Q: The target is a metallo-beta-lactamase domain-containing protein from Candidatus Woesearchaeota: MKMAAEQISENVWKVNADSNIFIIRLKNLVIIDAGNAAYKDQIIKDINSIIDPSEVEAVIFTHLHYDHIGCFDLFSNARFYASKQEIKNLRDNALGTVLEPALAARISKMKLDDITGLGISEFEVINSPGHTAGSICIRYGNILFTGDTKFQNGYGRTDLPTSVPEKMDETLEMIEGIEYDILCPGHDY

The starting minibinder is: SKLGKEVEVFKQEVVNAEDGVIKEKKAGNLDKARNIKVIKALIGKAEALLKALKAQIGIEKNGDKLKAYKAMYDDVEALHEFLKDLLAKVQAA

Here is the predicted structure of the unmutated complex.
Amino acid sequence: MKMAAEQISENVWKVNADSNIFIIRLKNLVIIDAGNAAYKDQIIKDINSIIDPSEVEAVIFTHLHYDHIGCFDLFSNARFYASKQEIKNLRDNALGTVLEPALAARISKMKLDDITGLGISEFEVINSPGHTAGSICIRYGNILFTGDTKFQNGYGRTDLPTSVPEKMDETLEMIEGIEYDILCPGHDY
Amino acid sequence: SKLGKEVEVFKQEVVNAEDGVIKEKKAGNLDKARNIKVIKALIGKAEALLKALKAQIGIEKNGDKLKAYKAMYDDVEALHEFLKDLLAKVQAA
């Protein structure tokens, strides 16, 4: 069956709608990124075909751009995680961190926990500054979730507010040294 | 629509106001009085837009336009609260 939802492995699913949302079933349900609100109706349909969003316990943001956090309110019972650096950037420059004014205002009021407190031993959190100063990758077994740092056929832009272009080459070199079989980027570019 | 255009201009003015505060703080020369005046004016504009949007929502019969006005109202309401927080930050600086 051809759907916007795709099974990546036995316990990992991808929802594609402008950006990618990844669903991981461990003991608990975990989401990596929350999509673009412009596609909210499609995202709701696709996520509900796989899981009940109210059962999600953790949402991890690879970074806080609007197209990766837009549907955060679907996950009413979740704790929300981002890197300490992205949280700092949100506090210091909310509009430049999110790139959509009203969403920036909304996300500034939510509780965001530092990713170092996640407590999921299956995940390796990797700082990947470049696209944003607080961007992260997540490694889960042979799968690497790269957000907007690395795509299948390219790399994230580094000319936005909170970008750190001077760090991107080092970040990409570090990623080249990571062993993985499956790349799960923030977009299917 | 005219009201939709006013909301978009307002959003840009809020972006410019925060950028101005950030730039002046970085330079070590935050002009508190000027920024307080600008932010208070934007708070007033937000309140006027909320009133206008509420009135338009009350009379709009087209379902798509009604949905759009409600979305604009929610956006301006979030930015109204953001501006009040920004004001408090500038006053405390």
């Amino acid at each position: 069956m051809k759907m916007a939802a795709e099974q990546i492995s036995e316990n990992v699913w991808k929802v594609n709608a402008d950006s990618n949302i990844f669903i991981i079933r461990l003991k608990n349900l975990v989401i990596i990124d929350a999509g673009n609100a412009a596609y909210k109706d499609q995202i709701i349909k696709d996520i509900n075909s796989i899981i009940d969003p109210s059962e999600v316990e953790a949402v991890i943001f690879t970074h806080l751009h609007y197209d990766h956090i837009g549907c955060f309110d679907l996950f009413s019972n979740a704790r929300f995680y981002a890197s300490k650096q992205e949280i700092k950037n949100l506090r210091d420059n909310a509009l430049g961190t999110v790139l959509e004014p009203a969403l920036a205002a909304r996300i500034s009021k939510m509780k965001l926990d530092d990713i170092t407190g996640l407590g999921i031993s299956e995940f390796e959190v990797i700082n990947s500054p470049g696209h944003t100063a607080g961007s992260i990758c997540i490694r889960y077994g042979n799968i690497l979730f790269t957000g907007d740092t690395k795509f299948q056929n390219g790399y994230g832009r580094t000319d936005l507010p909170t970008s750190v272009p001077e760090k991107m080459d080092e970040t990409l070199e570090m990623i080249e040294g990571i062993e993985y079989d499956i790349l799960c980027p923030g977009h299917d570019y | 629509s005219k009201l939709g255009k006013e909301v978009e201009v307002f959003k840009q003015e809020v972006v410019n106001a925060e950028d101005g505060v950030i730039k002046e703080k970085k330079a070590g020369n935050l002009d508190k009085a000027r920024n307080i005046k600008v932010i208070k004016a934007l708070i007033g504009k937000a309140e006027a837009l909320l009133k206008a949007l509420k009135a338009q929502i009350g009379i709009e019969k087209n379902g798509d336009k009604l949905k759009a006005y409600k979305a604009m109202y929610d956006d301006v309401e979030a930015l109204h609260e953001f501006l009040k927080d920004l004001l408090a930050k500038v006053q405390a600086a």

A: All structures and binding effects here are computed; none of these binders has been made or tested.

Q: What does D75E do? The binder's Asp75, on helix 3, rests against target Ala102 and forms a salt bridge with target Arg106.

A: It is predicted to diminish binding greatly, leaving no reliable bound pose. The charge is unchanged, so the extra length of glutamate is the likely problem.

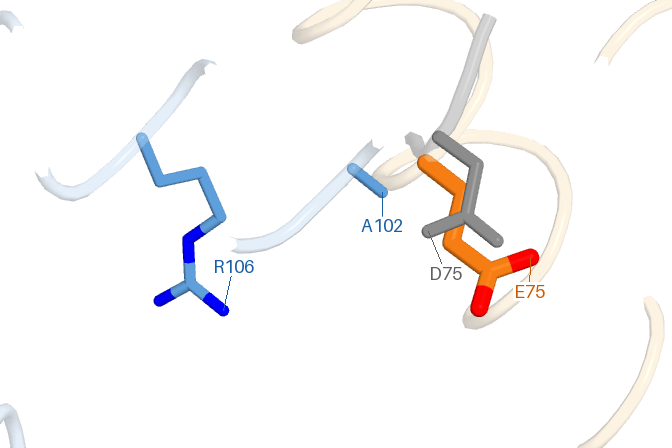
D75E near target Ala102 and Arg106, with the old side chain gray, the new one orange and target residues blue. Here and below, any dashes link polar atoms that lie close in one sampled model; only those that persist from model to model count as bonds in the text.

Q: And L79K? Binder Leu79, a turn further along, lies against target Pro101 and Ala102.

A: The calculation strongly disfavors it and cannot place the binder with confidence. Lysine probably brings a charge onto a nonpolar patch that offers it no partner.

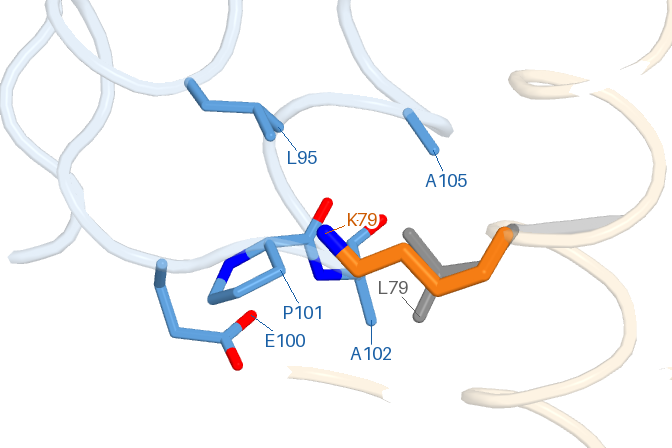
L79K laid onto the earlier pose, with target Leu95, Glu100, Pro101, Ala102 and Ala105.

Q: In K11A/D74M, binder Lys11 only grazes target Glu100 and Pro101, and binder Asp74 grazes target Arg106. How does that mutant fare?

A: The pair is expected to hurt badly, and no dependable pose emerges. Such light contacts hardly explain this. Both edits remove a charge near an opposite one on the target, but their effects cannot be separated.

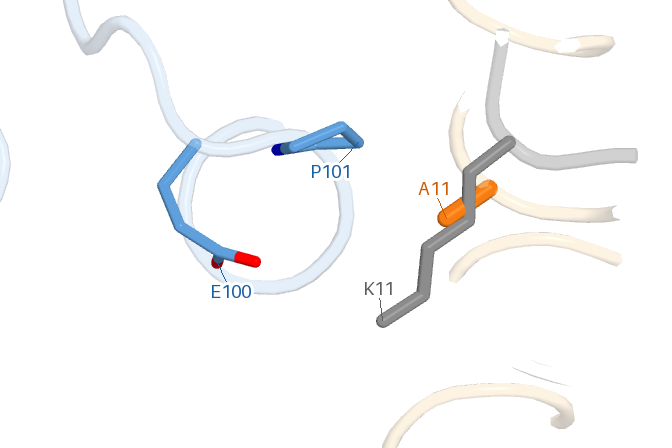
K11A beside target Glu100 and Pro101.

Q: What about V14F, on helix 1, where the binder's valine just brushes target Leu95?

A: This edit is predicted to boost binding, and the mutant becomes the running best. Phe14 settles against target Pro101, plausibly because the larger ring reaches nonpolar surface that valine cannot. Elsewhere, binder Lys67 gains a salt bridge with target Asp41. Binder Glu18 and Lys89 lose hydrogen bonds to the target backbone at Leu95 and Arg91, respectively, and binder Phe82 comes off Leu95.

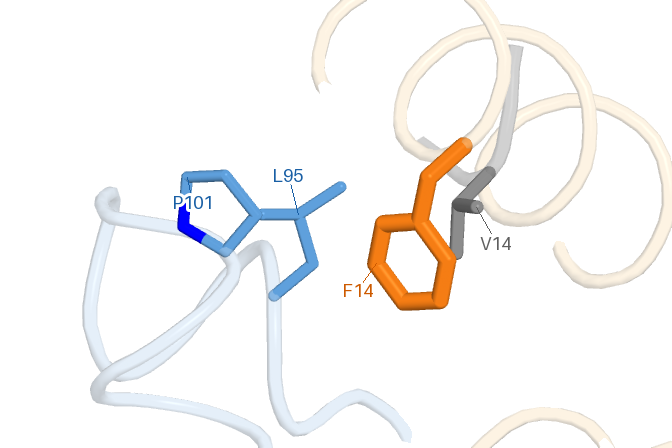
V14F with target Leu95 and Pro101.

Q: E18H/D19N is made on that design. Binder Glu18 leans on target Leu95, which binder Asp19 scarcely reaches. What happens?

A: The calculation favors the pair, and both edits join the running best. His18 lies against target Asn93 as well as Leu95, while Asn19 stays marginal. The ring's broader contact may help, as may shedding negative charge, but neither edit can be credited alone.

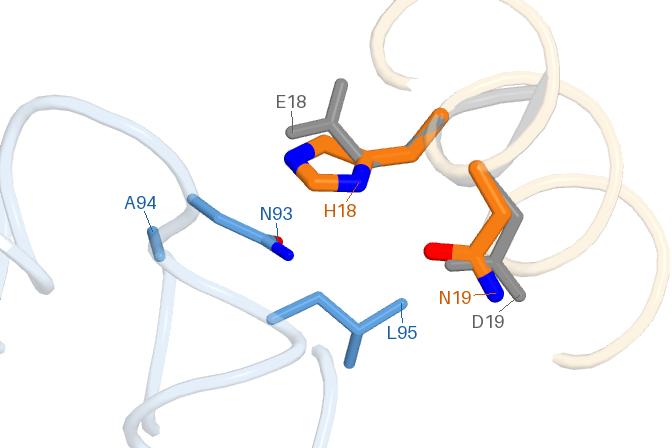
E18H/D19N with target Asn93, Ala94 and Leu95.

Q: How about I22V, where binder Ile22 sits against target Asn93?

A: It is expected to help and is carried into the running best. Val22 touches the same residue, so the contacts do not explain the gain. A smaller side chain may simply fit this polar loop position more comfortably.

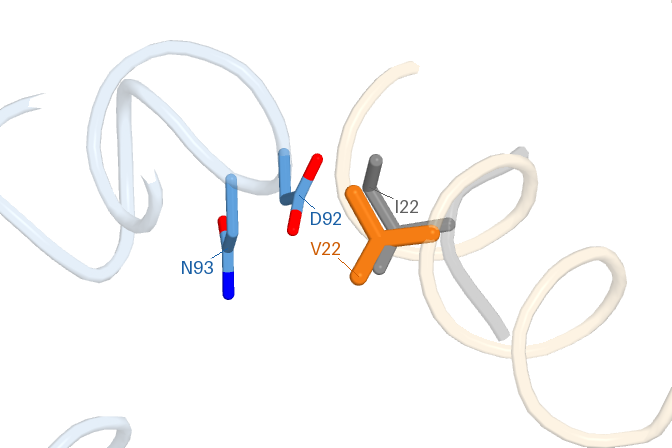
I22V beside target Asp92 and Asn93.

Q: What does F14E do, given that binder Phe14 covers target Pro101?

A: A large loss of binding is predicted, with no trustworthy pose. Glutamate probably makes a poor partner for the proline ring, which seems to suit nonpolar phenylalanine.

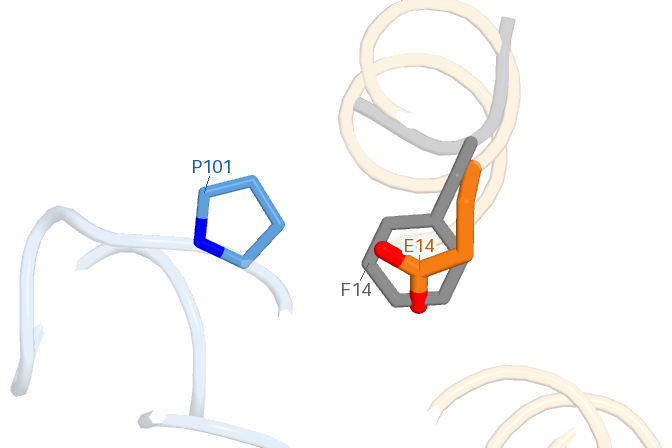
F14E laid onto the earlier pose, with target Pro101.

Q: And K67M? In the running best, binder Lys67 on helix 3 only skims target Asp41.

A: Predicted binding is about the same, so the edit is not kept. Met67 has no lasting target contact, suggesting that the lysine contributes little.

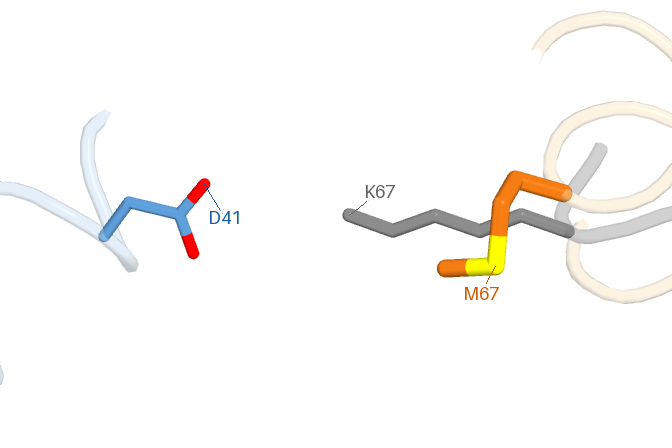
K67M near target Asp41.

Q: K89D reverses a charge where binder Lys89 lightly touches target Arg91. What follows?

A: The calculation is essentially indifferent, and the running best stands. Asp89 makes no steady contact despite the nearby arginine, so this position appears peripheral.

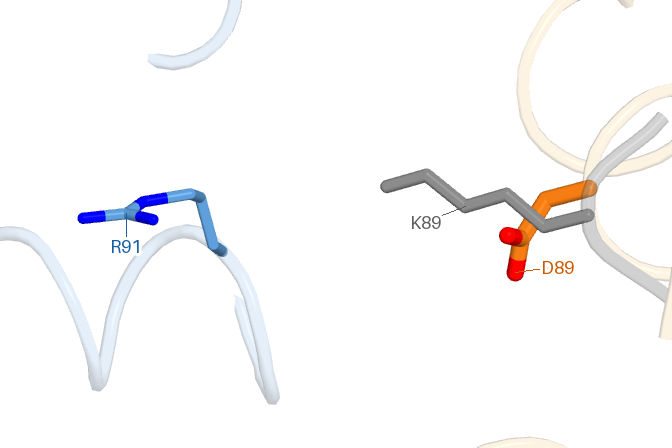
K89D near target Arg91.

Q: What about A71L/D75E? Binder Ala71 has no regular target contact, while binder Asp75 still touches target Ala102 and pairs with target Arg106.

A: This mutant is expected to hurt. Leu71 stays clear of the target. Glu75 keeps Ala102 but loses the salt bridge and approaches target Glu100, a like charge. That fits the earlier D75E result: the longer side chain probably misplaces its carboxylate, although Leu71 may also play a part here.

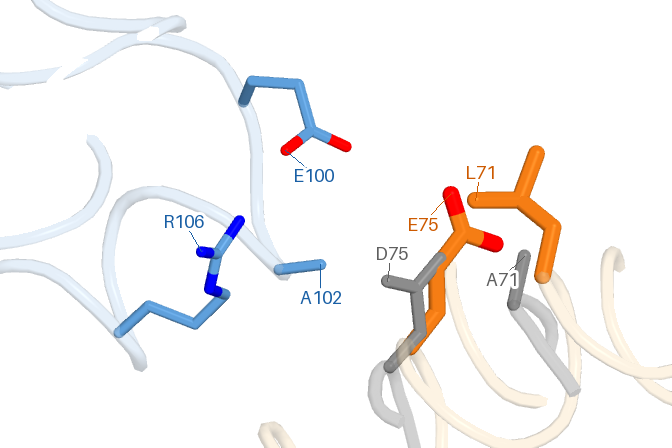
A71L/D75E with target Glu100, Ala102 and Arg106.

Q: How does F82T fare? Binder Phe82, on helix 3, spans target Ala94, Ala105 and Ser108.

A: It is strongly disfavored by the calculation. Thr82 barely reaches Ala105, and binder His18 and Val22 both lose target Asn93. Binder Lys11 gains a salt bridge with target Glu100, but binder Asp75 also nears that acid. The large ring seems to fill the space over these small residues and keep both helices seated.

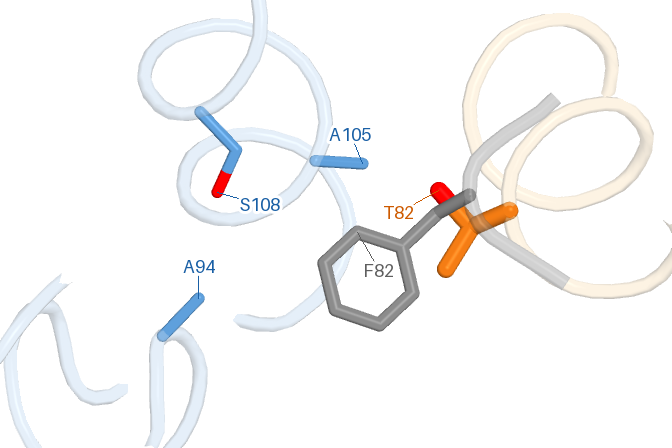
F82T with target Ala94, Ala105 and Ser108.

Q: In H18N/L79F, binder His18 starts against target Asn93 and Leu95, and binder Leu79 against target Pro101 and Ala102. What is the result?

A: Together they are predicted to diminish binding. Asn18 only brushes the histidine's partners. Phe79 keeps the leucine's contacts and adds target Ala105, while binder Lys11 settles on Pro101. Weaker packing at position 18 or excess bulk at 79 could be responsible.

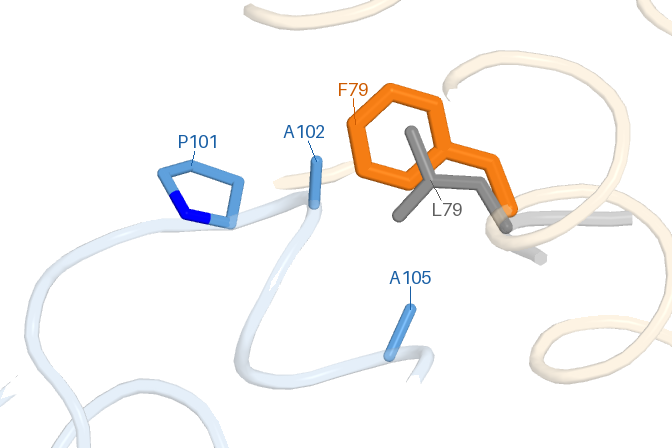
L79F with target Pro101, Ala102 and Ala105.

Q: What does K67V do to binder Lys67, with its faint contact to target Asp41?

A: No real change in binding is expected, and the lysine stays. Like methionine, valine makes no persistent contact, again suggesting a position at the edge of the interface.

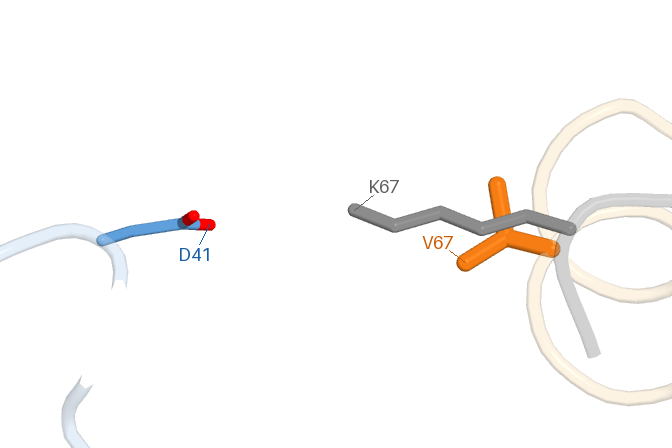
K67V near target Asp41.

Q: And A71S, where binder Ala71 makes no stable contact with the target?

A: It is neutral in the calculation and is not adopted. Ser71 does not engage the target either, so its hydroxyl presumably has nothing to add.

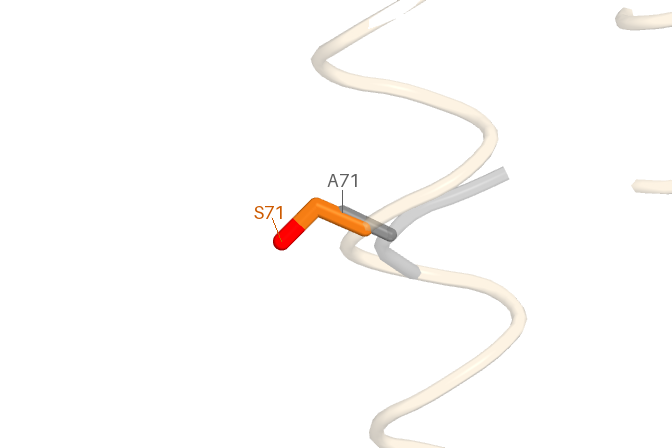
A71S, with no target residue close enough to be drawn.

Q: What about H18N/A78Y? Binder His18 contacts target Asn93 and Leu95, and binder Ala78 grazes target Ala102, Ala105 and Arg106.

A: The calculation disfavors this combination. Asn18 holds only Leu95. Tyr78 lies against Arg106 and hydrogen-bonds to it, while binder Asp75 loses its salt bridge to that arginine. Binder Asp85 gains one with target Lys109. Tyrosine may displace a more useful partner, though H18N appears in both this mutant and H18N/L79F and could explain part of each loss.

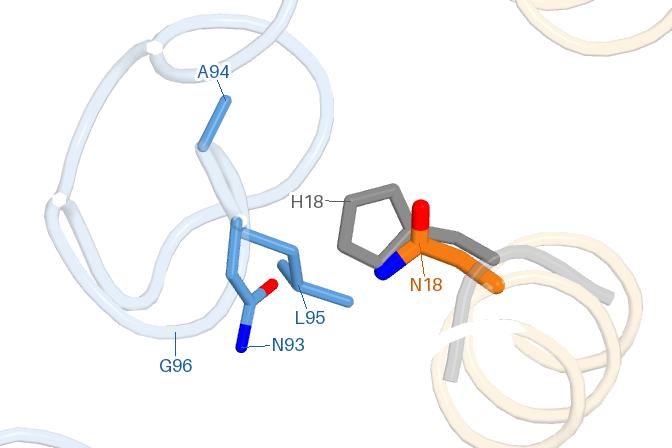
H18N with target Asn93, Ala94, Leu95 and Gly96.

Q: How does V15P/H18E do? Binder Val15, on helix 1, touches target Leu95 and Pro101, and binder His18 touches target Asn93 and Leu95.

A: It is predicted to diminish binding sharply. Pro15 keeps only Leu95, while Glu18 lies against target Asn93 and Ala94 and hydrogen-bonds to the target backbone at Ala94 and Leu95. Proline tends to distort a helix, and glutamate is tolerated at 18 in earlier designs, so V15P is the likelier cause, though it is not isolated.

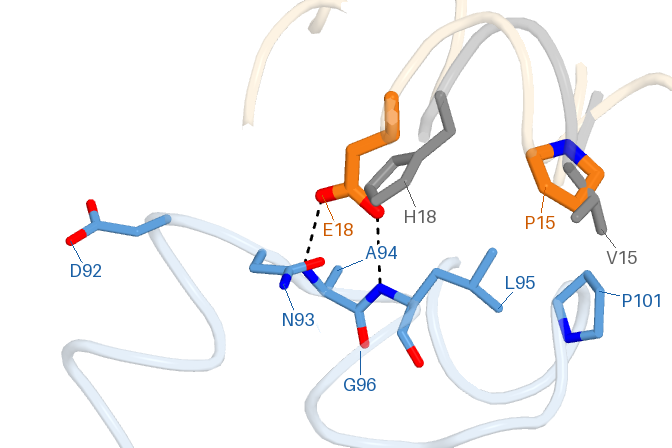
V15P/H18E with target Asp92, Asn93, Ala94, Leu95, Gly96 and Pro101.

Q: Which design is best overall?

A: The one carrying V14F/E18H/D19N/I22V. It is strongly favored over the start by the calculation, and its interface is modelled with confidence. Its sequence is: SKLGKEVEVFKQEFVNAHNGVVKEKKAGNLDKARNIKVIKALIGKAEALLKALKAQIGIEKNGDKLKAYKAMYDDVEALHEFLKDLLAKVQAA

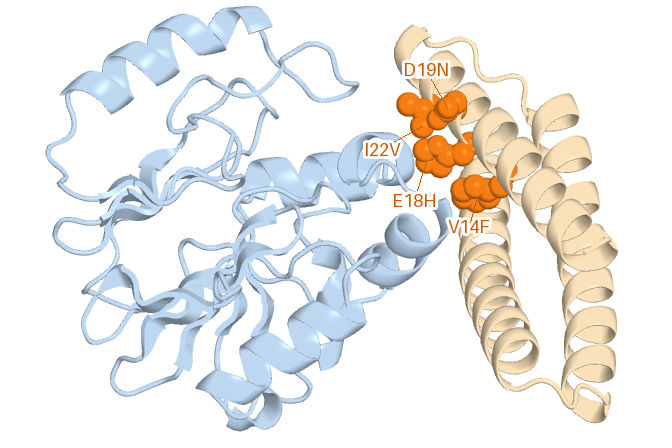
The final complex, with the target pale blue, the binder pale orange and side chains that differ from the start as orange spheres.

Q: What does this target want from a binder?

A: The predictions favor mostly nonpolar side chains, presented from two helices, over target Ala94, Leu95, Pro101, Ala102 and Ala105. On binder helix 1, that means an aromatic ring at 14 and valine at 15 against Pro101. Toward target Asn93, they favor a compact valine at 22 and histidine at 18, the latter supported only by paired edits.

On binder helix 3, they favor leucine at 79, a large ring at 82, and a short aspartate at 75 to pair with target Arg106. Binder positions 67, 71 and 89 show little preference among the single edits tried.

They argue against glutamate at 14, lysine at 79, lengthening the acid at 75 and shrinking 82. With less certainty, they also argue against proline at 15, tyrosine at 78, asparagine at 18, and replacing binder Lys11 and Asp74 together. Extra hydrogen bonds or salt bridges do not ensure better predicted binding when existing contacts are lost.